# Designing an antibody Fv against a Micromonospora GNAT acetyltransferase

The starting design is an antibody Fv that sits against helices, strands and loops of its target, an acetyltransferase (GNAT) family protein from Micromonospora. Every structure and binding effect described here is inferred by computation, not observed in an experiment.

Target sequence: MPQHAVEVLVEGRDVHFRVAHGTLTLRPTMAGHQFHDHLVDEGHRRQGRGGALVAAACRWADGNRAVLLCTRPTEEALRLLRRHRFFEDRGIWWRYPAPPDPSSSPGLPPPF

Starting design: VH: DVQLQESGPSLVKPSQTLSLTCSVTGDSITSDEWSWIRKFPGNRLEYMGYVDDDDETEYNPSLKSRISITRDTSKNQYYLDLNSVTTEDTATYYCANLNRHYWGQGTLVTVSA VL: DIVLTQSPATLSVTPGNSVSLSCRASQSVGYYLHWYQQKSHESPRLLIKAIFRLSSGIPSRFSGSGSGTDFTLSINSVETEDFGMYFCQQQYNELYTFGGGTKLEIK

Modelled complex:
């Protein structure tokens, strides 16, 4: 039985990830796709919804060769981000997409 | 302002356990990965392992039978225990957080009879 | 283990000249390849994160390039403070590893 099925919806340039009682929005910027909203309804936290949303966003980013970034994560969010290869640079948490399997990675875009 | 500081003995006899402490100030160790790295004479760096925010560990396979990395969040410290040392364990030991780019100053540990 | 092979082991250069240091990974590490400098009696200093990202406070004569398994650290117009050891380090899904280092020394 799946714990949290994640729906992916593109509205304009934003990418939305939704589960029952939770949502995550990525908004494109010049630097990459930024976490814009990450909401799990009060009373439904700590049931794996945040983890499912972050994992889905990371899978989407890998498939789309997208850079992710997050500003000002909470300590709880940081625990999730760390498990997905986010690193901190100058107050921003960055994630680069995984290399394509099994080929070599193409050249990287310059960091913004 | 975040600082990592290694402490422990500078001399350990063969077959004993090398025990080091990393004291962290300016940030909390309750999240992220906290690592130990060592530098041998001859300038080779070796990643030893980490402990994370669930107290899960990942160790270099070459050390797996002898290494333990633990933490005490109430003291904001994490620890290295390396059992059954030999003279080949003589190195400068660093604590580090590689995701946030923090390094301690390093502490030289000599293993000598 | 992901093995990082650095070449050359030693590089002698006259200040003012430019150099390139090589790091080759035994398998793809994506973007998760970092460069450190270490001078005598100092902790490693992050120069470049994620192949390209120049760390805060690092002079612009340092740059990184590469992809997949082949990476290069370039120093344009080497200065006397640049002599020392240089390490690449991978931080991908495997146990993190360091390259064997390149010693940059005065010619």
């Amino acid at each position: 039985m799946p714990q949290h099925a994640v729906e992916v919806l593109v509205e304009g340039r934003d990418v939305h990830f939704r589960v029952a009682h939770g949502t995550l929005t990525l908004r494109p910027t010049m630097a990459g796709h930024q976490f814009h909203d990450h909401l799990v309804d009060e009373g439904h936290r700590r049931q794996g919804r945040g983890g499912a949303l972050v994992a889905a966003a990371c899978r989407w980013a890998d498939g789309n060769r997208a850079v992710l970034l997050c500003t000002r994560p909470t300590e709880e969010a940081l625990r999730l981000l760390r498990r997905h290869r986010f690193f901190e640079d100058r107050g921003i948490w960055w994630r680069y997409p995984a290399p394509p399997d099994p080929s070599s990675s193409p050249g990287l875009p310059p960091p913004f | 302002d975040v600082q990592l500081q290694e402490s422990g003995p500078s001399l350990v006899k063969p077959s004993q356990t090398l025990s080091l402490t990393c004291s962290v100030t300016g940030d909390s160790i309750t999240s992220d990965e906290w690592s130990w790295i060592r530098k041998f004479p001859g300038n080779r760096l070796e990643y030893m392992g980490y402990v994370d925010d669930d107290d899960e560990t990942e160790y270099n396979p070459s050390l797996k039978s002898r290494i333990s990395i633990t933490r005490d969040t109430s003291k904001n410290q994490y620890y290295l225990d390396l059992n059954s040392v030999t003279t080949e364990d003589t190195a400068t030991y660093y604590c580090a957080n590689l995701n946030r780019h923090y390094w301690g100053q390093g502490t030289l540990v000599t293993v000598s009879a | 283990d992901i093995v990082l092979t650095q070449s050359p082991a030693t590089l002698s250069v006259t200040p003012g000249n430019s150099v390139s240091l090589s790091c080759r990974a035994s398998q793809s590490v994506g973007y998760y390849l970092h460069w450190y400098q270490q001078k005598s009696h100092e902790s490693p200093r992050l120069l470049i994160k994620a192949i390209f990202r120049l760390s805060s406070g690092i002079p612009s004569r340092f740059s990184g390039s590469g992809s997949g398994t082949d990476f290069t650290l370039s120093i344009n117009s080497v200065e006397t403070e640049d002599f020392g050891m240089y390490f690449c380090q991978q931080q991908y899904n495997e146990l993190y590893t360091f390259g064997g280092g390149t010693k940059l020394e005065i010619k």

Numbering is sequential along each chain. Binder residues are marked VH or VL, and unmarked residues belong to the target.

Acidic residues in CDR-H1 and CDR-H2 face the helical R79, R82 and R83, while CDR-H3 reaches E88 and W93. The VL loops cover F87, Y96 and their neighbors. Each variant is built on and compared with the current lead, initially this design.

## 1. VH 32 and VL 50

What follows from D to E at VH position 32, together with A to T at VL position 50?

The variant is far less likely to bind, by the model. VH D32 rests against R82, and VL A50 against F87 and Y96, but the variant has no dependable placement. Both replacements are larger and may crowd the interface, though their effects cannot be separated.

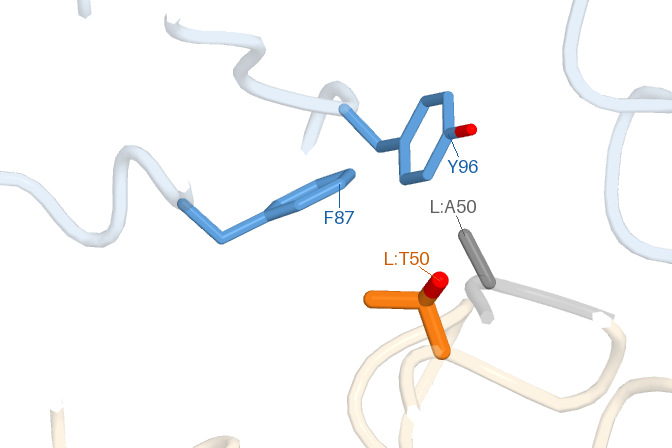
A to T at VL position 50 near F87 and Y96, with the old side chain gray, the new one orange and target residues blue. Here and below, any dashes link polar atoms that lie close in one sampled model; a bond that most other predictions lack is treated as absent in the text.

## 2. VL 92

How does Y to K at VL position 92 fare?

It is predicted to be strongly deleterious. VL Y92 lies against R85 and P99, and with lysine the model cannot settle on a pose. A flat ring suits both arginine and proline, so losing it while adding positive charge near R85 is a plausible cause.

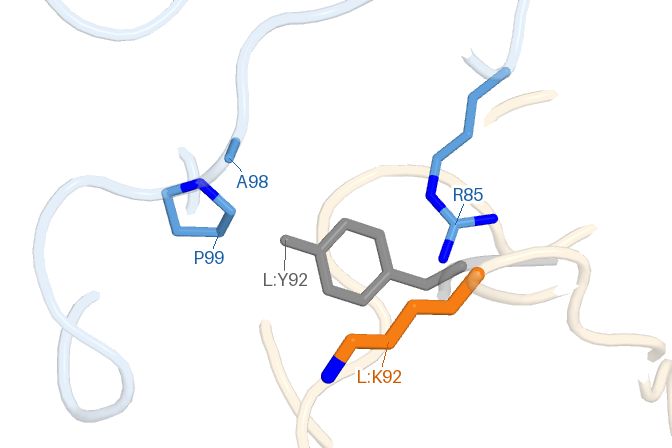
Y to K at VL position 92, with R85, A98 and P99.

## 3. VL 32

What is the effect of Y to N at VL position 32?

By the model, binding becomes less likely. VL Y32 hydrogen-bonds to the backbone of R85 and Y96 while nestling among R85, F87 and Y96. The variant's pose is uncertain. Asparagine can form hydrogen bonds too, but probably lacks the reach and surface to fill this site.

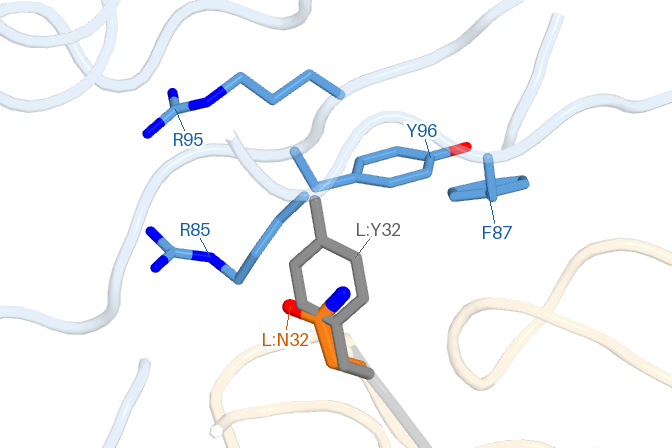
Y to N at VL position 32, laid onto the earlier design's pose, with R85, F87, R95 and Y96.

## 4. VH 33 and VL 32

What happens with E to Q at VH position 33 and Y to Q at VL position 32?

The pair is predicted to be highly deleterious, and no reliable complex emerges. It removes the charge behind the salt bridge from VH E33 to R82, along with the ring of VL Y32. The result fits a need for that tyrosine, although either change could contribute.

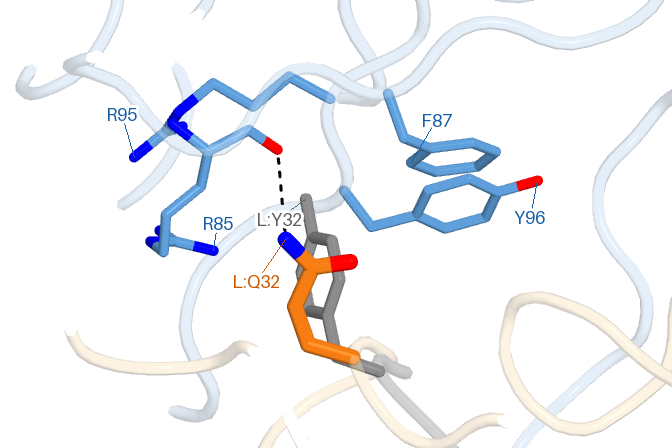
Y to Q at VL position 32, with R85, F87, R95 and Y96.

## 5. VL 30

What does G to D at VL position 30 do?

The model finds this variant much less likely to bind and cannot position it with confidence. VL G30 only grazes P99. Aspartate may be too bulky or polar beside this proline-rich loop, or CDR-L1 may need a backbone shape that glycine allows.

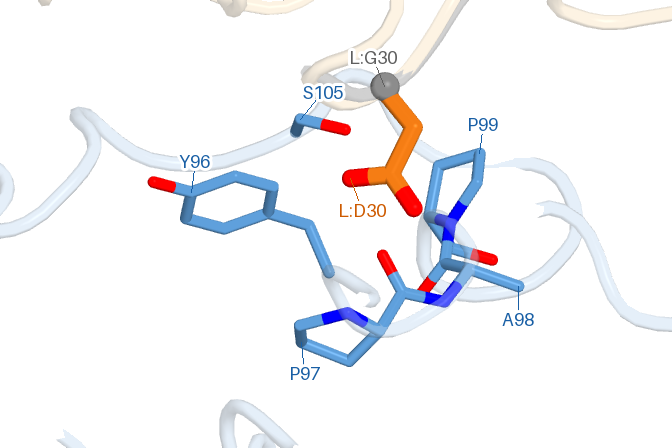
G to D at VL position 30, laid onto the earlier design's pose, with Y96, P97, A98, P99 and S105.

## 6. VH 29

How does the design respond to I to V at VH position 29?

The change is predicted to be about neutral and is not kept. Neither of these similar hydrophobic residues makes a lasting target contact. Elsewhere, VH R100 gains a salt bridge with E88 and VL Y92 meets A98, without a clear overall benefit.

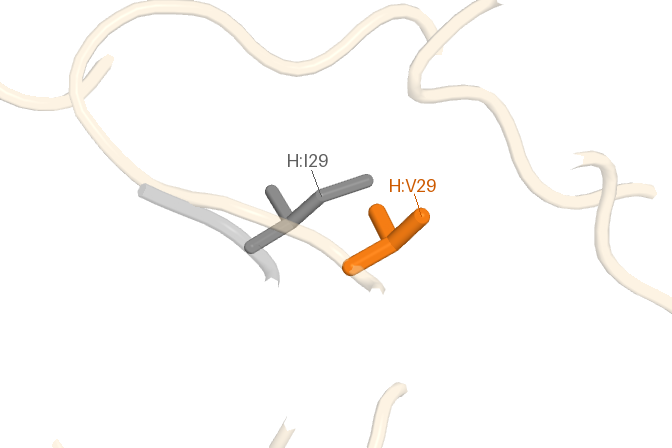
I to V at VH position 29, with no target residue close enough to draw.

## 7. VL 49 and VL 52

What comes of K to R at VL position 49, combined with F to N at VL position 52?

Binding is much less likely, by the model, and the pose becomes unreliable. In the current lead, the framework residue VL K49 leans on F87 and VL F52 touches P111. Arginine keeps the charge with a broader tip, while asparagine gives up a ring. Either could be responsible.

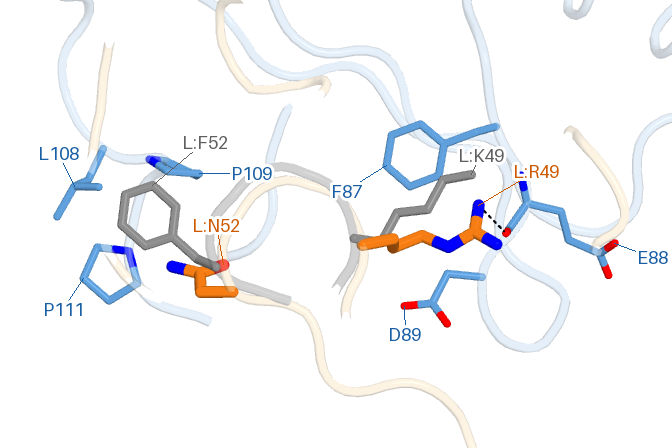
K to R at VL position 49 and F to N at VL position 52, with F87, E88, D89, L108, P109 and P111.

## 8. VL 91

What is the outcome of Q to R at VL position 91?

It is predicted to be beneficial, and the variant becomes the current lead. Neither glutamine nor arginine holds a steady contact with the target, so contacts do not explain the gain. An indirect effect on CDR-L3 is possible.

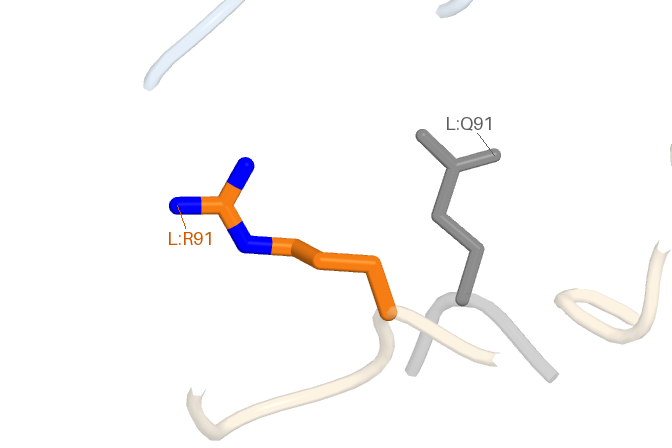
Q to R at VL position 91, with no target residue close enough to draw.

## 9. VH 58 and VH 98

How do E to Y at VH position 58 and L to Y at VH position 98 perform together?

The variant is more likely to bind, by the model, and both changes join the current lead. Neither position engages the target steadily, before or after. VH E33, however, regains close contact and a salt bridge with R82. Meanwhile VH D32 stops resting against R82, VH D54 loses its bridge to R83, and VH D53 approaches the like-charged E75. The tyrosines may act by adjusting the loops, but neither can be credited alone.

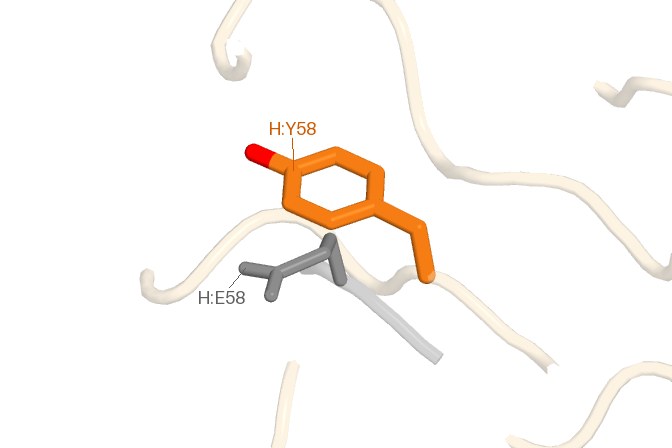
E to Y at VH position 58, with no target residue close enough to draw.

## 10. VL 28 and VL 53

What results from S to N at VL position 28 with R to M at VL position 53?

A large deleterious effect is predicted, with no trustworthy pose. VL S28 touches P99 and P102 and shares a backbone hydrogen bond with the latter. VL R53 lies along F87 and W94, forms a salt bridge with D89, and hydrogen-bonds to Y96 and the backbone of F112. Methionine cannot supply those polar links, which makes it a suspect, though it is not tested alone.

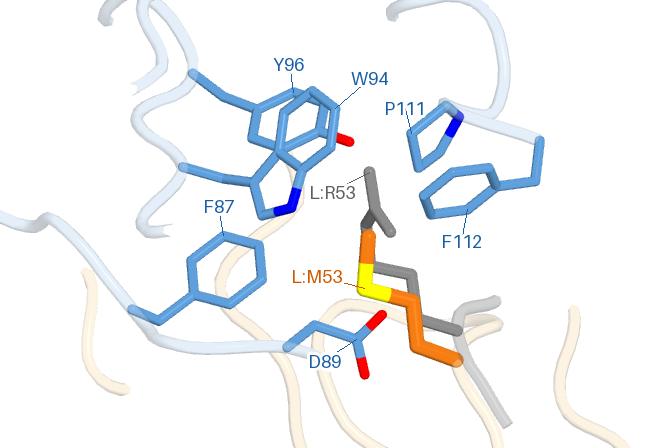
R to M at VL position 53, with F87, D89, W94, Y96, P111 and F112.

## 11. VL 53

How does R to W at VL position 53 turn out?

This variant is far less likely to bind, by the model, and its placement is uncertain. Tryptophan might seem suited to F87, W94 and Y96, but it cannot replace the salt bridge to D89. Its rigid bulk may also fit poorly where arginine can bend.

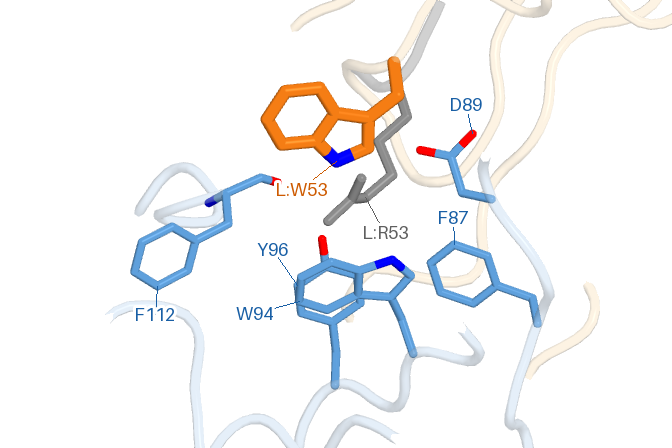
R to W at VL position 53, laid onto the earlier design's pose, with F87, D89, W94, Y96 and F112.

## 12. VL 53

What about R to T at VL position 53?

Threonine is predicted to be severely deleterious, leaving no convincing complex. It is uncharged and probably too short to span the arginine's partners. Since small and large replacements both do poorly, excess bulk cannot be the whole explanation, and the lost charge and hydrogen bonds seem the common factor.

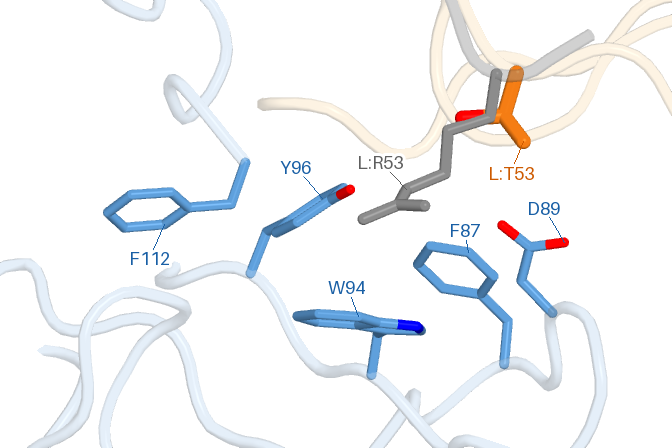
R to T at VL position 53, with F87, D89, W94, Y96 and F112.

## 13. VH 99

What follows from N to I at VH position 99?

The model rates the variant less likely to bind. VH N99 only brushes R82, whereas isoleucine presses against R82 and W93. Elsewhere, VH D53 no longer rests against R79, VL Y31 loses a hydrogen bond to the backbone of L108, and VL Y92 leaves A98. The snugger local fit seems to cost more than it gains across the interface.

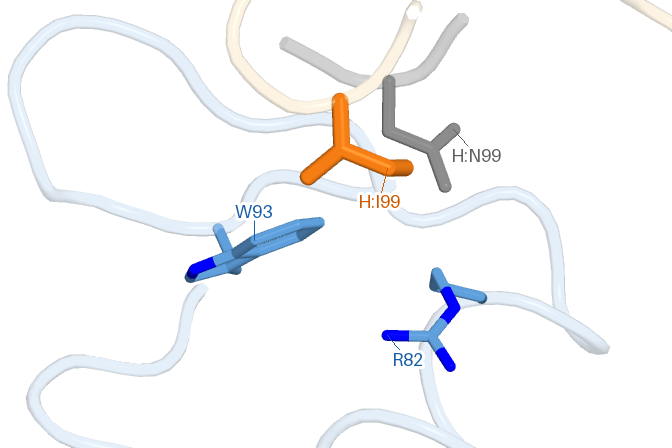
N to I at VH position 99, with R82 and W93.

## 14. VL 30 and VL 52

How does G to F at VL position 30 fare alongside F to Y at VL position 52?

Together they are predicted to be strongly deleterious, and the model finds no firm pose. VL G30 skims P99, and VL F52 now lies against P110. The first change adds a whole ring and the second only a hydroxyl. Crowding at VL position 30 would agree with the aspartate result, but is not isolated here.

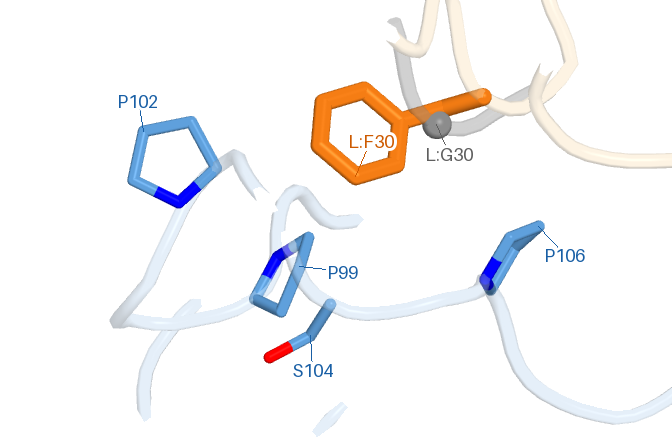
G to F at VL position 30, with P99, P102, S104 and P106.

## 15. VH 99 and VL 53

What happens with N to W at VH position 99 and R to F at VL position 53?

By the model, the variant is much less likely to bind and has no reliable orientation. Tryptophan adds bulk where VH N99 lightly meets R82, and phenylalanine cannot make the salt bridge or hydrogen bonds of VL R53. Both positions have responded poorly to single changes, so both may contribute.

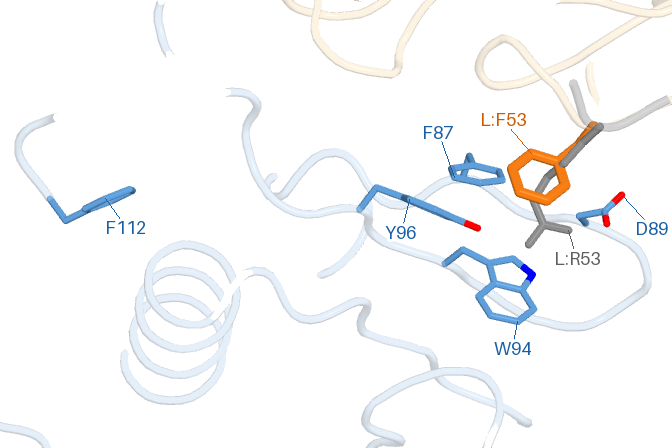
R to F at VL position 53, with F87, D89, W94, Y96 and F112.

## 16. VH 33 and VL 52

What is the effect of E to W at VH position 33 with F to N at VL position 52?

The pair is predicted to be beneficial, and both changes are kept. VH W33 trades the salt bridge to R82 for contact with both R82 and R83, plausibly because its electron-rich ring suits arginine. VL N52 gives up P110 and finds no steady partner.

The pose shifts. The backbone of VH S31 gains a hydrogen bond to R82, and VH D53 and VH D54 gain salt bridges with R83. VH D53 also leaves E75, while the VH D32 bridge to R82 and the VL S28 hydrogen bond to P102 disappear. Neither change earns sole credit. Still, VL N52 is tolerated here, which casts suspicion on VL R49 in variant 7, although the backgrounds differ.

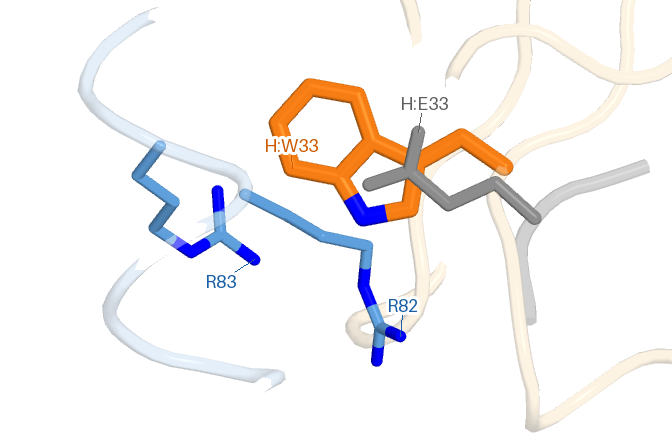
E to W at VH position 33, with R82 and R83.

## The final design

Variant 16 is the best overall. By the model, it is far more likely to bind than the starting design, and its interface is confidently predicted. It carries VH W33, VH Y58, VH Y98, VL N52 and VL R91.

Final design: VH: DVQLQESGPSLVKPSQTLSLTCSVTGDSITSDWWSWIRKFPGNRLEYMGYVDDDDETYYNPSLKSRISITRDTSKNQYYLDLNSVTTEDTATYYCANYNRHYWGQGTLVTVSA VL: DIVLTQSPATLSVTPGNSVSLSCRASQSVGYYLHWYQQKSHESPRLLIKAINRLSSGIPSRFSGSGSGTDFTLSINSVETEDFGMYFCQQRYNELYTFGGGTKLEIK

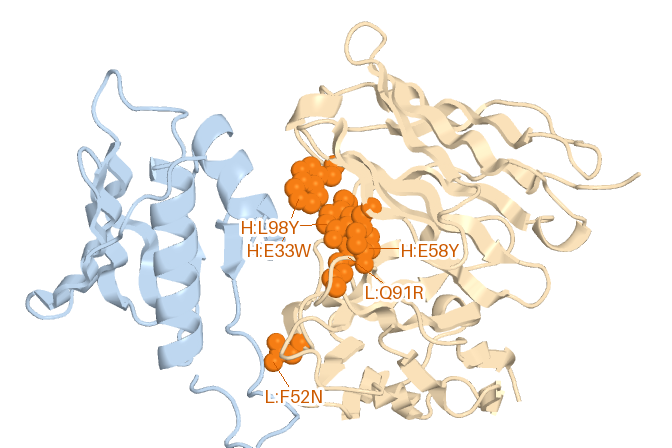
The whole final complex, with the target pale blue, the binder pale orange and side chains that differ from the start as orange spheres.

## What this target wants from a binder

At the helical R79, R82 and R83, the predictions favor an acidic patch with an aromatic neighbor. VH D52, VH D53 and VH D54 supply the salt bridges, though they were never varied, and VH W33 lies against R82 and R83. Nearby, asparagine is preferred to isoleucine at VH position 99.

Around F87 and D89, they favor long, positive side chains that can also lie along aromatic rings. VL R53 has the clearest support, since every variant replacing it is predicted to be strongly deleterious. VL K49 bridges to E88 and D89 in the final pose, beside the small VL A50.

Around R85, Y96 and P99, they favor tyrosines at VL positions 32 and 92, with glycine at VL position 30. Positions without steady target contact can also help, as VL R91 suggests.

The predictions argue against removing the charge at VL position 53, replacing the ring at VL position 32 with an amide, putting lysine at VL position 92, or adding a side chain at VL position 30. They also warn against gaining local contact at the expense of the wider interface.